Fitting a minibinder to the loops of an accessory gland protein

How can a small helical protein hold on to a surface made mostly of loops? The site considered here, on an accessory gland protein from Pancrustacea, mixes prolines and glycines with charged residues. Glycine has no side chain to grip, proline has no backbone NH to donate, and charged groups give up water only at a cost. A binder has to reconcile all three.

The target sequence is: MIKTASPSDDLPIGTDKQGNIVLKIQAKPGAKVNGITGMDSEGVGVQISAPPVEGEANSELVKYIASVLGLRKSDVSLDRGSRSRQKTLVVTGSCITKEDVLNKLKMEIDRN

The 90-residue starting binder is: QYKVPAKYKSPKDRVWYAKSQLFEYVEYIENYLSSEGGTLASLFNVIGKKQLRSFIRFAEDVIKNNRDLISDEDVKEMIFDISYLKRILQ

Here is the predicted structure of the unmutated complex.
């Protein structure tokens, strides 16, 4: 592969000090169905069908991303130390790699 | 009154939650009302007037009780969002 994954250095996927995968998310409420709308250095665009009542949109976001990655809901958590407009999800577990995450997100984008 | 998820217990978490939820409410409502068939009546079937009023009181209380944890810029943004939501409820 001649073209490296250098865009992946600018992609919204990183690793924390514990080795957990970290995702930058740009959540967009008000959609009729959940979906991943795109991905760039500013975040993974995610549309969420849940209303913003009592944290339902945050819960649906975590549930949806876990499902896309083939993980349990307990493997994905919302990091509340990030900017409120850009959400950060932390993926824990040794069974998935950043490349697996990238590929699964790309597959979901193609299904939308 | 307004139910805050248990994981948002600390003052910093409650500030973050209030900011995040204000943004989400405003974005949701704007998108909903811009869509075909979106009306205030149908919107309130989805999010509930009572729940929105309770959230507004919660957000105002968060600002009042945690002002020292919130930048001037963030307070202005939160107040703007609260004002929008109050107008929607009229």
């Amino acid at each position: 592969m001649i073209k490296t994954a250098s865009p992946s250095d600018d992609l919204p996927i990183g690793t924390d000090k514990q080795g957990n995968i970290v995702l930058k998310i740009q959540a967009k409420p008000g959609a009729k169905v959940n979906g991943i709308t795109g991905m760039d250095s500013e975040g993974v665009g995610v549309q969420i069908s849940a209303p913003p009542v009592e944290g339902e949109a945050n819960s649906e976001l975590v549930k949806y991303i876990a499902s896309v990655l083939g993980l349990r809901k307990s493997d994905v958590s919302l990091d509340r130390g990030s900017r409120s407009r850009q959400k950060t999800l932390v993926v824990t577990g040794s069974c998935i790699t950043k490349e697996d995450v990238l590929n699964k997100l790309k597959m979901e984008i193609d299904r939308n | 009154q307004y139910k805050v998820p248990a994981k948002y217990k600390s003052p910093k978490d409650r500030v973050w939650y209030a900011k995040s939820q204000l943004f989400e409410y405003v974005e949701y409502i704007e998108n909903y009302l811009s869509s075909e068939g979106g009306t205030l009546a149908s919107l309130f079937n989805v999010i509930g007037k009572k729940q929105l009023r309770s959230f507004i009181r919660f957000a105002e209380d968060v600002i009042k009780n945690n002002r020292d944890l919130i930048s001037d810029e963030d307070v202005k943004e939160m107040i703007f969002d609260i004002s929008y939501l109050k107008r929607i409820l009229q």

Every structure and binding outcome here comes from prediction, and none from measurement. Each variant is made from the current lead, meaning the best design so far, and is compared with it. All changes are in the binder. The starting design is the first lead, although it cannot be placed on the target with confidence.

1. Do D13Q and F23Q weaken the predicted interaction with the target? Yes, they weaken it. Both lie in the binder's first helix, where neutral amides replace a negative charge and an aromatic ring. Neither design has a reliable placement, so contacts cannot explain the result. The starting design stays the lead.

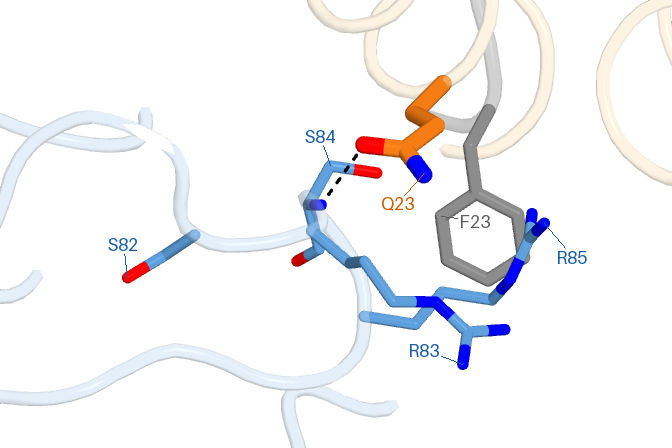
F23Q near target residues S82 to R85, with the old side chain gray, the new one orange and the target blue, as in all the close-ups. Dashes in these pictures mark polar contacts in a single prediction; a bond that most other predictions lack is treated as absent in the text.

2. Relative to the current lead, is the variant with K3R and E77Y predicted to bind more tightly or more loosely? More loosely. K3R keeps a positive charge in the binder's opening loop, while E77Y trades an acid for a ring in its fourth helix. The binding geometry remains uncertain, and both changes are dropped.

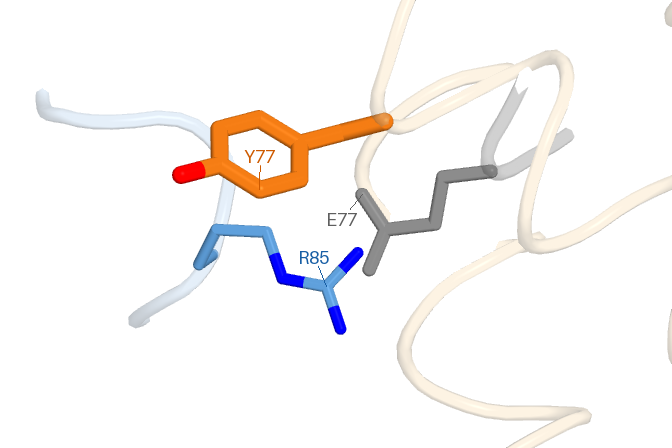
E77Y beside the target's R85.

3. Suppose K3R, K7E and E24M are introduced. Is binding predicted to drop? Yes, it is. The opening loop gains an arginine and has a charge reversed, while the first helix exchanges an acid for a flexible, nonpolar methionine. With no dependable model of the complex, the result counts against the combination without singling out any member.

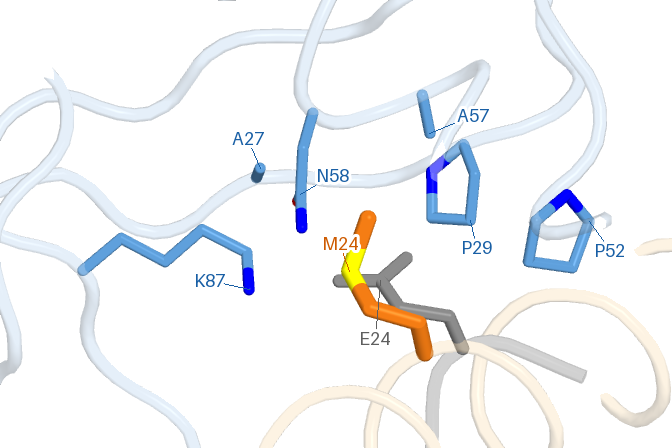
E24M among the target's A27, P29, P52 and K87.

4. How do Y25E, E27R, N31R and E77M alter the modelled interaction? They diminish it. The first helix loses a ring and becomes more positive overall, and the fourth loses an acid. The binder still has no settled position, so no particular contact can be blamed.

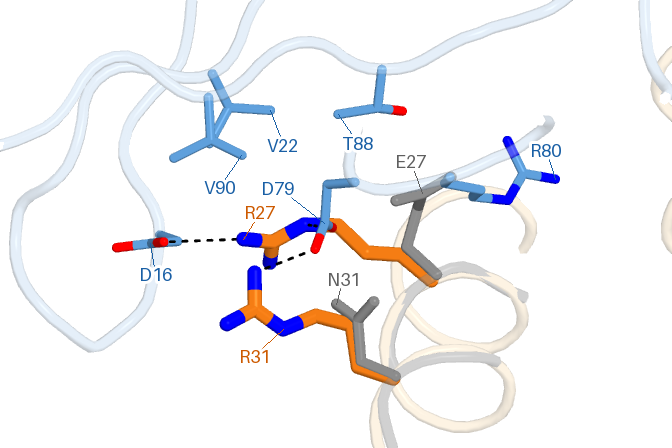
E27R and N31R near the target's D16, D79 and R80, with the old binder laid onto the new pose.

5. Do K3Y, D13N and W16N weaken predicted binding? Yes. A ring replaces a charge in the opening loop, while the first helix gives up an acid and a large tryptophan for small amides. Again the placement is too uncertain to supply a reason, and the lead is unchanged.

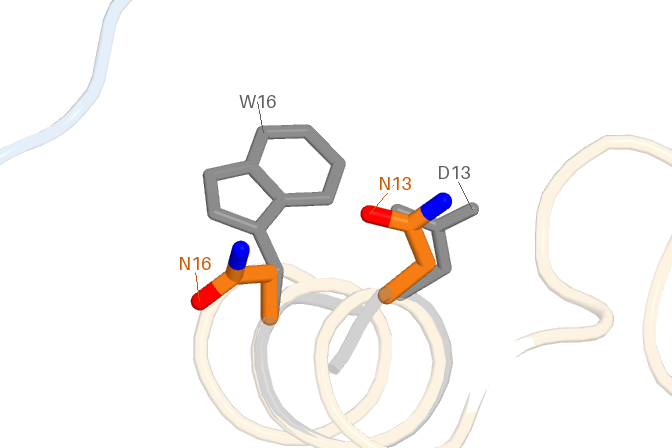
W16N and D13N, with the old binder laid onto the new pose and no target residue close enough to draw.

6. Is the variant with F23Y, E24L, Y25F and Y28V expected to be a tighter or a looser binder? Looser. These changes make the middle of the first helix more hydrophobic overall. Nonpolar surface generally helps only when it meets a matching shape, and no trustworthy fit emerges here.

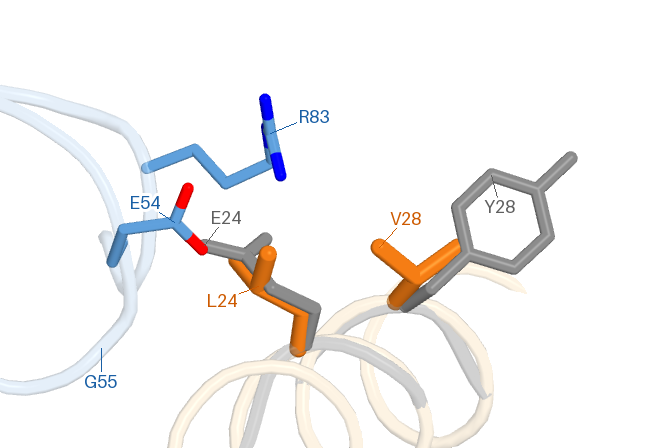
Y28V and E24L near the target's E54, G55 and R83, with the old binder laid onto the new pose.

7. With Y25L and E77R in place, is binding predicted to fall? Yes, it falls. Leucine replaces a ring in the first helix, and a charge is reversed in the fourth. There are no reliable contacts to interpret, and the starting design remains the lead.

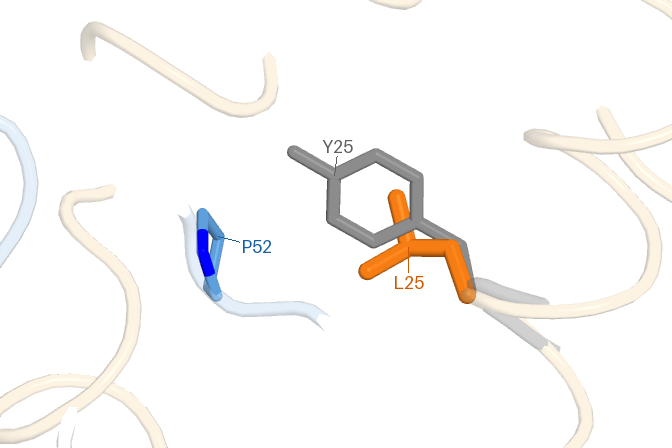
Y25L beside the target's P52, with the old binder laid onto the new pose.

8. What do K7E, S35R and D61S do to the predicted interaction? They enhance it, and the binder now has a well-defined position. E7, in its opening loop, makes a backbone hydrogen bond to the target's R80. R35, just past the first helix, grazes the target's G30, while S61 in the third helix has no lasting contact. Removing a positive charge near an arginine may help, but K7E was also in variant 3, so it does not guarantee a gain. All three changes go into the new lead.

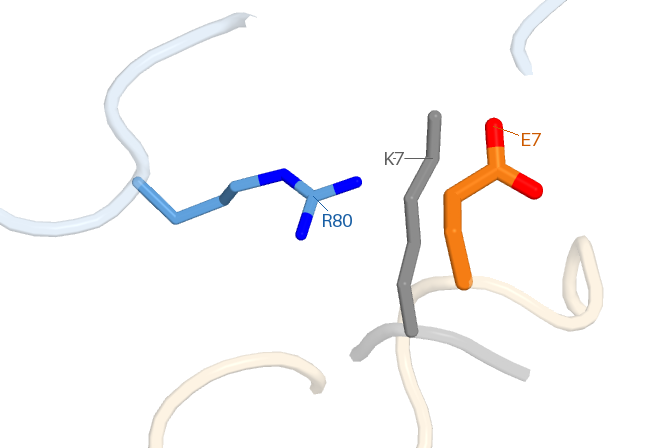
K7E beside the target's R80.

9. Do E7A, Y8R, K19R and R35K weaken the modelled interaction? Yes, and the placement becomes uncertain again. In the lead, the binder's Y8 lies against the target's R80 and hydrogen-bonds to its N58. Replacing that ring with arginine, while removing the neighboring acid, plausibly sets positive charge against positive charge. The binder's K19 and R35 only brush the target's S84 and G30, respectively. The variant is set aside.

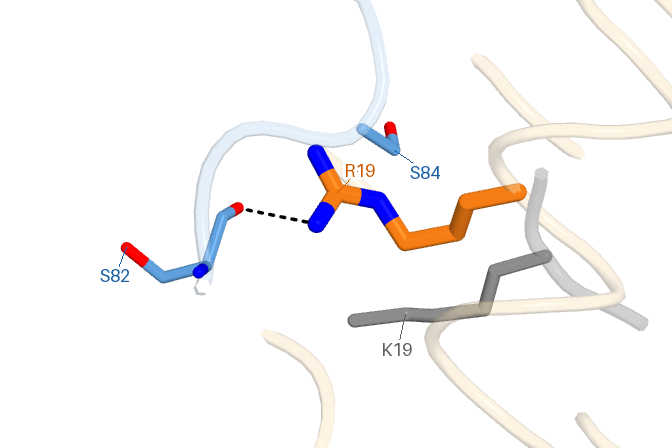
K19R near the target's S82 and S84.

10. Is the variant with E24Y, R35K, V46T and I47P predicted to bind more tightly or more loosely than the current lead? More loosely, with no dependable placement. Tyrosine cannot keep the salt bridge between the binder's E24 and the target's K87. The binder's V46 and I47, at the end of its second helix, cover the target's P51 and V53. A polar threonine and a backbone-constraining proline probably suit that nonpolar patch less well, though no change is tested alone.

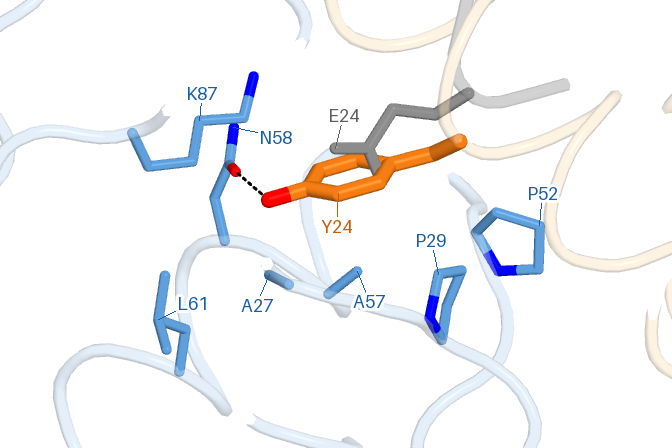
E24Y among the target's P29, P52, N58 and K87.

11. Assume E7K, S34K, R35K and D68S are made. Is binding expected to drop? Yes, although the binder keeps a defined position. K7 loses the backbone hydrogen bond to the target's R80 and only skims that residue and the target's S59. The binder's Y8 also loses its bond to the target's N58. K35 grazes the target's G30 as before, and binder positions 34 and 68 make no lasting contact. The restored positive charge may nudge the opening loop away from the arginine. The lead stands.

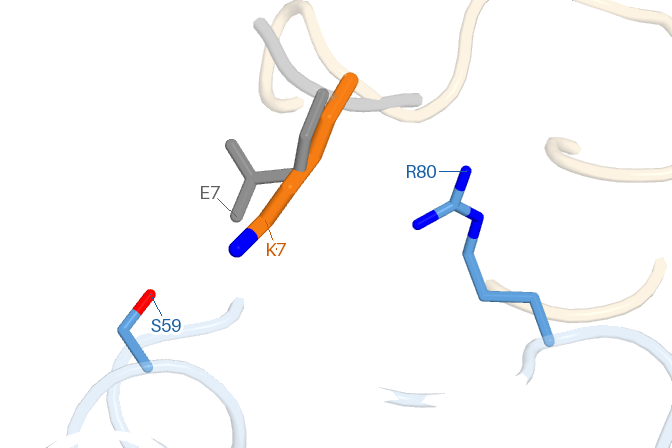
E7K near the target's S59 and R80.

12. How do Y2S, W16L, Y17L and Y25V alter the predicted interaction? They diminish it greatly, and the placement is no longer reliable. In the lead, the binder's W16 rests against the target's L78, R80 and S84 and hydrogen-bonds to the backbone at R80 and S82. The binder's Y2 and Y17 bond to the target backbone at E54 and G55, respectively, and its Y25 covers the target's P52. Leucine's side chain cannot hydrogen-bond, and serine has little reach. Losing rings that provide both surface and a polar group is a likely cause, but the blame cannot be divided.

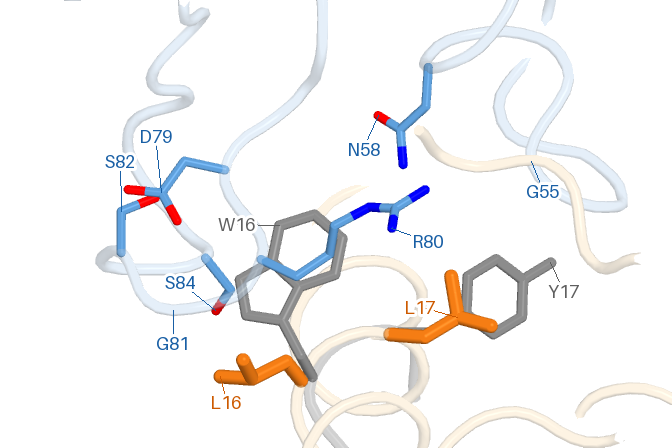
W16L and Y17L near the target's G55, N58, R80 and S82, with the variant laid onto the earlier design's pose.

13. Do Y2R and Y8F weaken predicted binding? Yes, and the binder's position becomes doubtful. Phenylalanine keeps the ring that meets the target's R80 but lacks the hydroxyl to bond with its N58. Arginine at binder position 2 might seem a natural partner for the target's E54, yet the tyrosine it replaces lies against that residue and bonds to its backbone. Opposite charge may be a poor substitute for that fit. Neither change is kept.

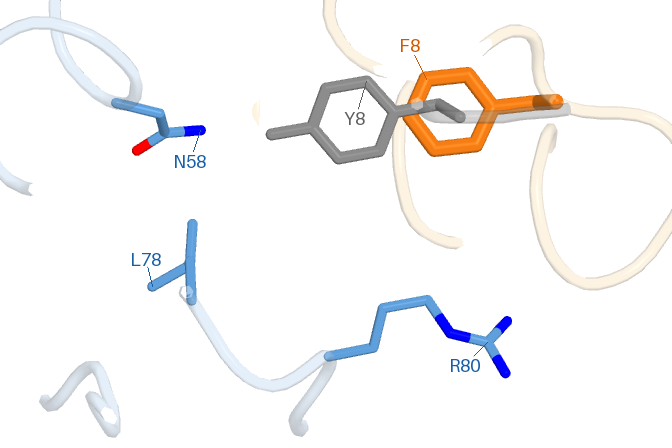
Y8F near the target's N58, L78 and R80.

14. Is the variant with Y28I and R35Q modelled as a tighter or a looser binder? Much looser, with no credible placement. In the lead, the binder's Y28 spans two target loops, touching P29 and G30 on one and P52 on the other. Flat aromatic rings sit well against proline and glycine, and a shorter, branched isoleucine probably cannot bridge the gap. The binder's R35 has only a light contact with the target's G30, but its replacement may contribute too.

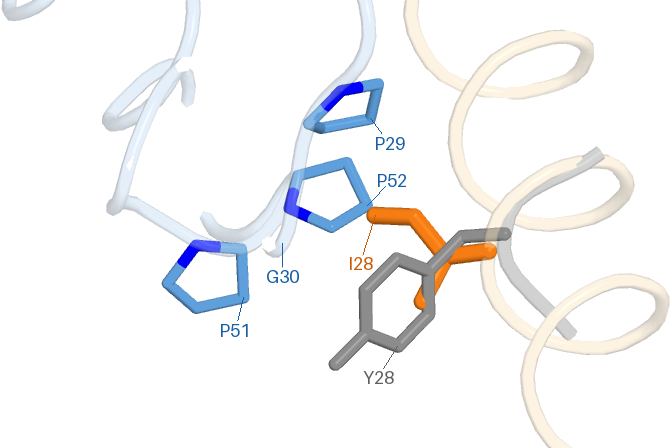
Y28I among the target's P29, G30, P51 and P52, with the variant laid onto the earlier design's pose.

15. If S20D and F23W are introduced, is binding predicted to drop? No, it is predicted to rise. In the first helix, S20's hydrogen bond to the target's K87 becomes a salt bridge from D20, which also bonds to the target's N58. W23 keeps the old ring's contact with the target's R85 and extends to its A27 and P29. The binder's E27 and N31 now engage the target's P29–G30 loop too. Charge pairing and a broader ring apparently outweigh the losses: the binder's Y8 no longer bonds to the target's N58, and its W16 and Y17 lose some packing. This variant becomes the lead.

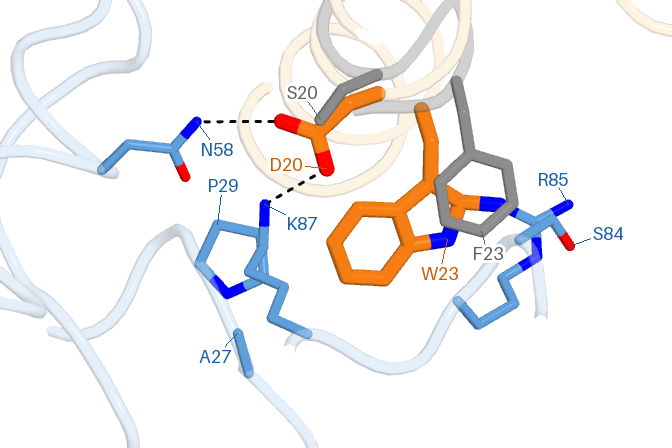
F23W and S20D near the target's A27, P29, N58, R85 and K87.

16. What effect do E7Y, Y8W and Y28E have on the modelled interaction? They diminish it sharply and leave the placement uncertain. The binder's Y28 now touches the target's P29, G30, P51 and P52, and glutamate would put a charge into that largely nonpolar space. Bulkier residues at binder positions 7 and 8 may also crowd the target's R80. Together with variant 14, this suggests that the ring at position 28 matters, though neither variant isolates it. The lead stays.

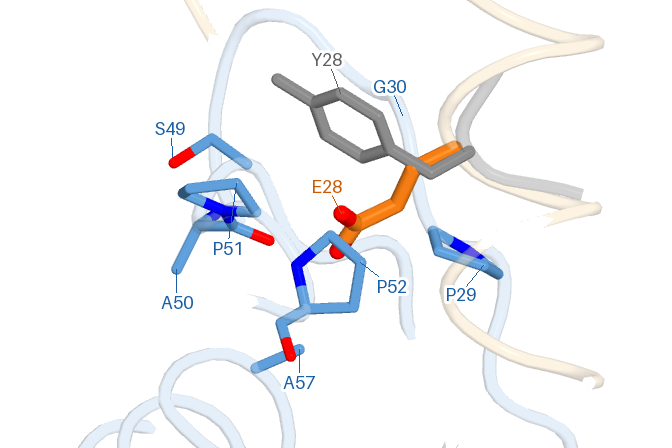
Y28E among the target's P29, G30, P51 and P52, with the variant laid onto the earlier design's pose.

17. Do K3R, E24M, G48S and Q51T weaken the predicted interaction? No, it tightens. M24 gives up a salt bridge with the target's K87 and instead nestles against that lysine and the target's P29. With the binder's D20 available to pair with the charge, a nonpolar neighbor may now be more useful than another acid. R3 lies against the target's E54 as lysine did, T51 in the third helix settles against its V53, and S48 has no lasting contact. The binder's Y2 regains a bond to the target backbone at E54, and its I47 reaches the target's P51. All four changes carry forward, including two that appeared in the weaker variant 3.

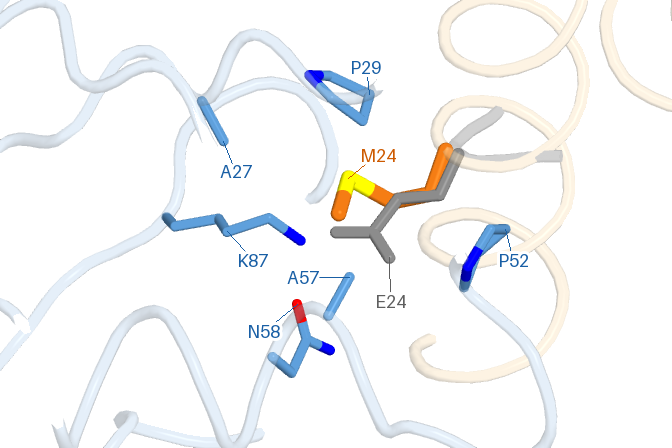
E24M among the target's A27, P29, P52 and K87.

18. Relative to the current lead, is the variant with S10T, Y25V, S34K and V46I predicted to be tighter or looser? Tighter. V25 still touches the target's P52, so a ring is apparently dispensable here, and the slightly larger I46 still covers the target's P51. T10 and K34 have no persistent target contacts. The binder's R3 gains a backbone hydrogen bond to the target's E54, while its T51 loses touch with the target's V53. The contacts do not clearly explain the gain, and all four changes enter the new lead.

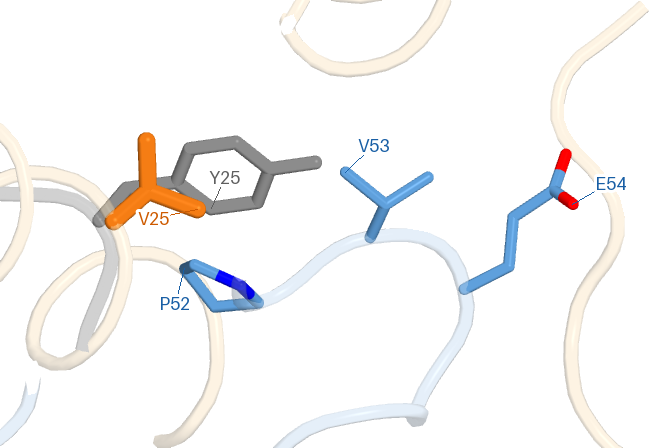
Y25V near the target's P52, V53 and E54.

19. Suppose P5I and R35I are made. Is binding predicted to drop? Yes, steeply, and the placement becomes unreliable. In the lead, the binder's R35 hydrogen-bonds to the target backbone at G30 and lies along its K32. Isoleucine has neither the reach nor the polar tip for this. The binder's P5 rests against the target's E54 and may also stiffen the opening loop. Either loss could matter, and neither change is kept.

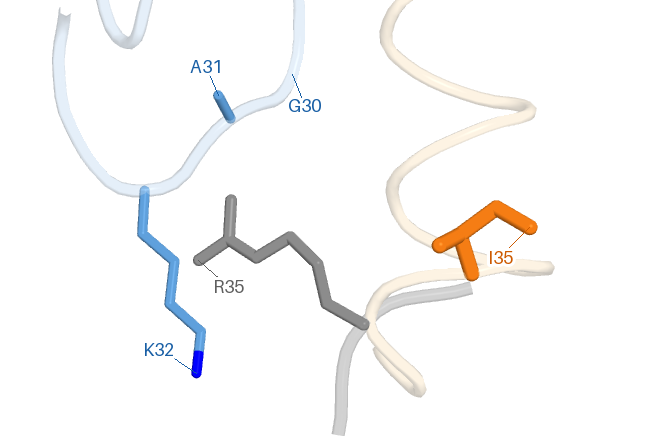
R35I near the target's G30, A31 and K32, with the variant laid onto the earlier design's pose.

The best design overall is variant 18, which combines the changes from variants 8, 15, 17 and 18. It is predicted to bind far better than the starting design, with a confidently modelled interface.

Its sequence is: QYRVPAEYKTPKDRVWYAKDQLWMVVEYIENYLKREGGTLASLFNIISKKTLRSFIRFAESVIKNNRDLISDEDVKEMIFDISYLKRILQ

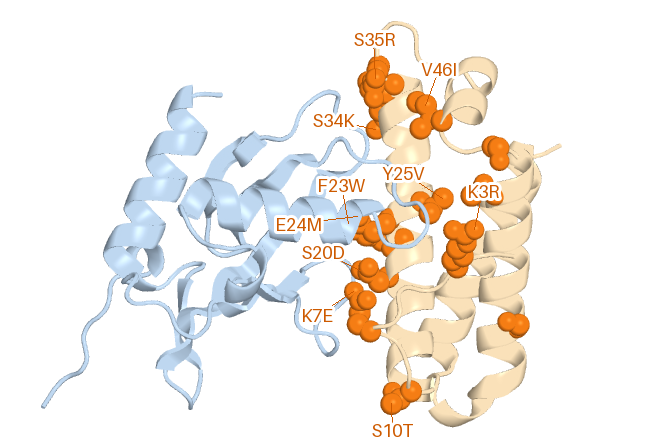
The final complex, with the target pale blue, the binder pale orange and side chains that differ from the start shown as orange spheres.

What does this target want from a binder? Because the changes come in groups, the preferences at single positions are inferences. The predictions favor a long first helix that lays nonpolar side chains over the target's prolines. The binder's Y28 bridges the target's P29–G30 and P51–P52 loops, supported by flexible M24 and compact V25, while its I46 and I47 cover the target's P51 and V53. A broad ring at binder position 23 reaches the target's A27 and R85.

Around that center, the predictions favor side chains that can hydrogen-bond to exposed target backbone: the binder's Y2 at the target's E54, W16 at R80 and S82, Y17 at G55, N31 at P29, and R35 at G30. They also favor acids facing the target's bases, with the binder's D20 paired to the target's K87 and its D13 to the target's R80. In the binder's opening loop, E7 and Y8 flank that same arginine, while R3 and P5 lie against the target's E54.

The predictions argue against adding positive charge at binder positions 7 and 8, removing the rings at 2, 16, 17 and 28, and making 46 polar or 47 a proline. Every variant that replaces the binder's R35 also fares worse, though always alongside other changes. Overall, the models favor nonpolar cover for the prolines, polar tips for the loop backbone and an acid for each of the target's R80 and K87.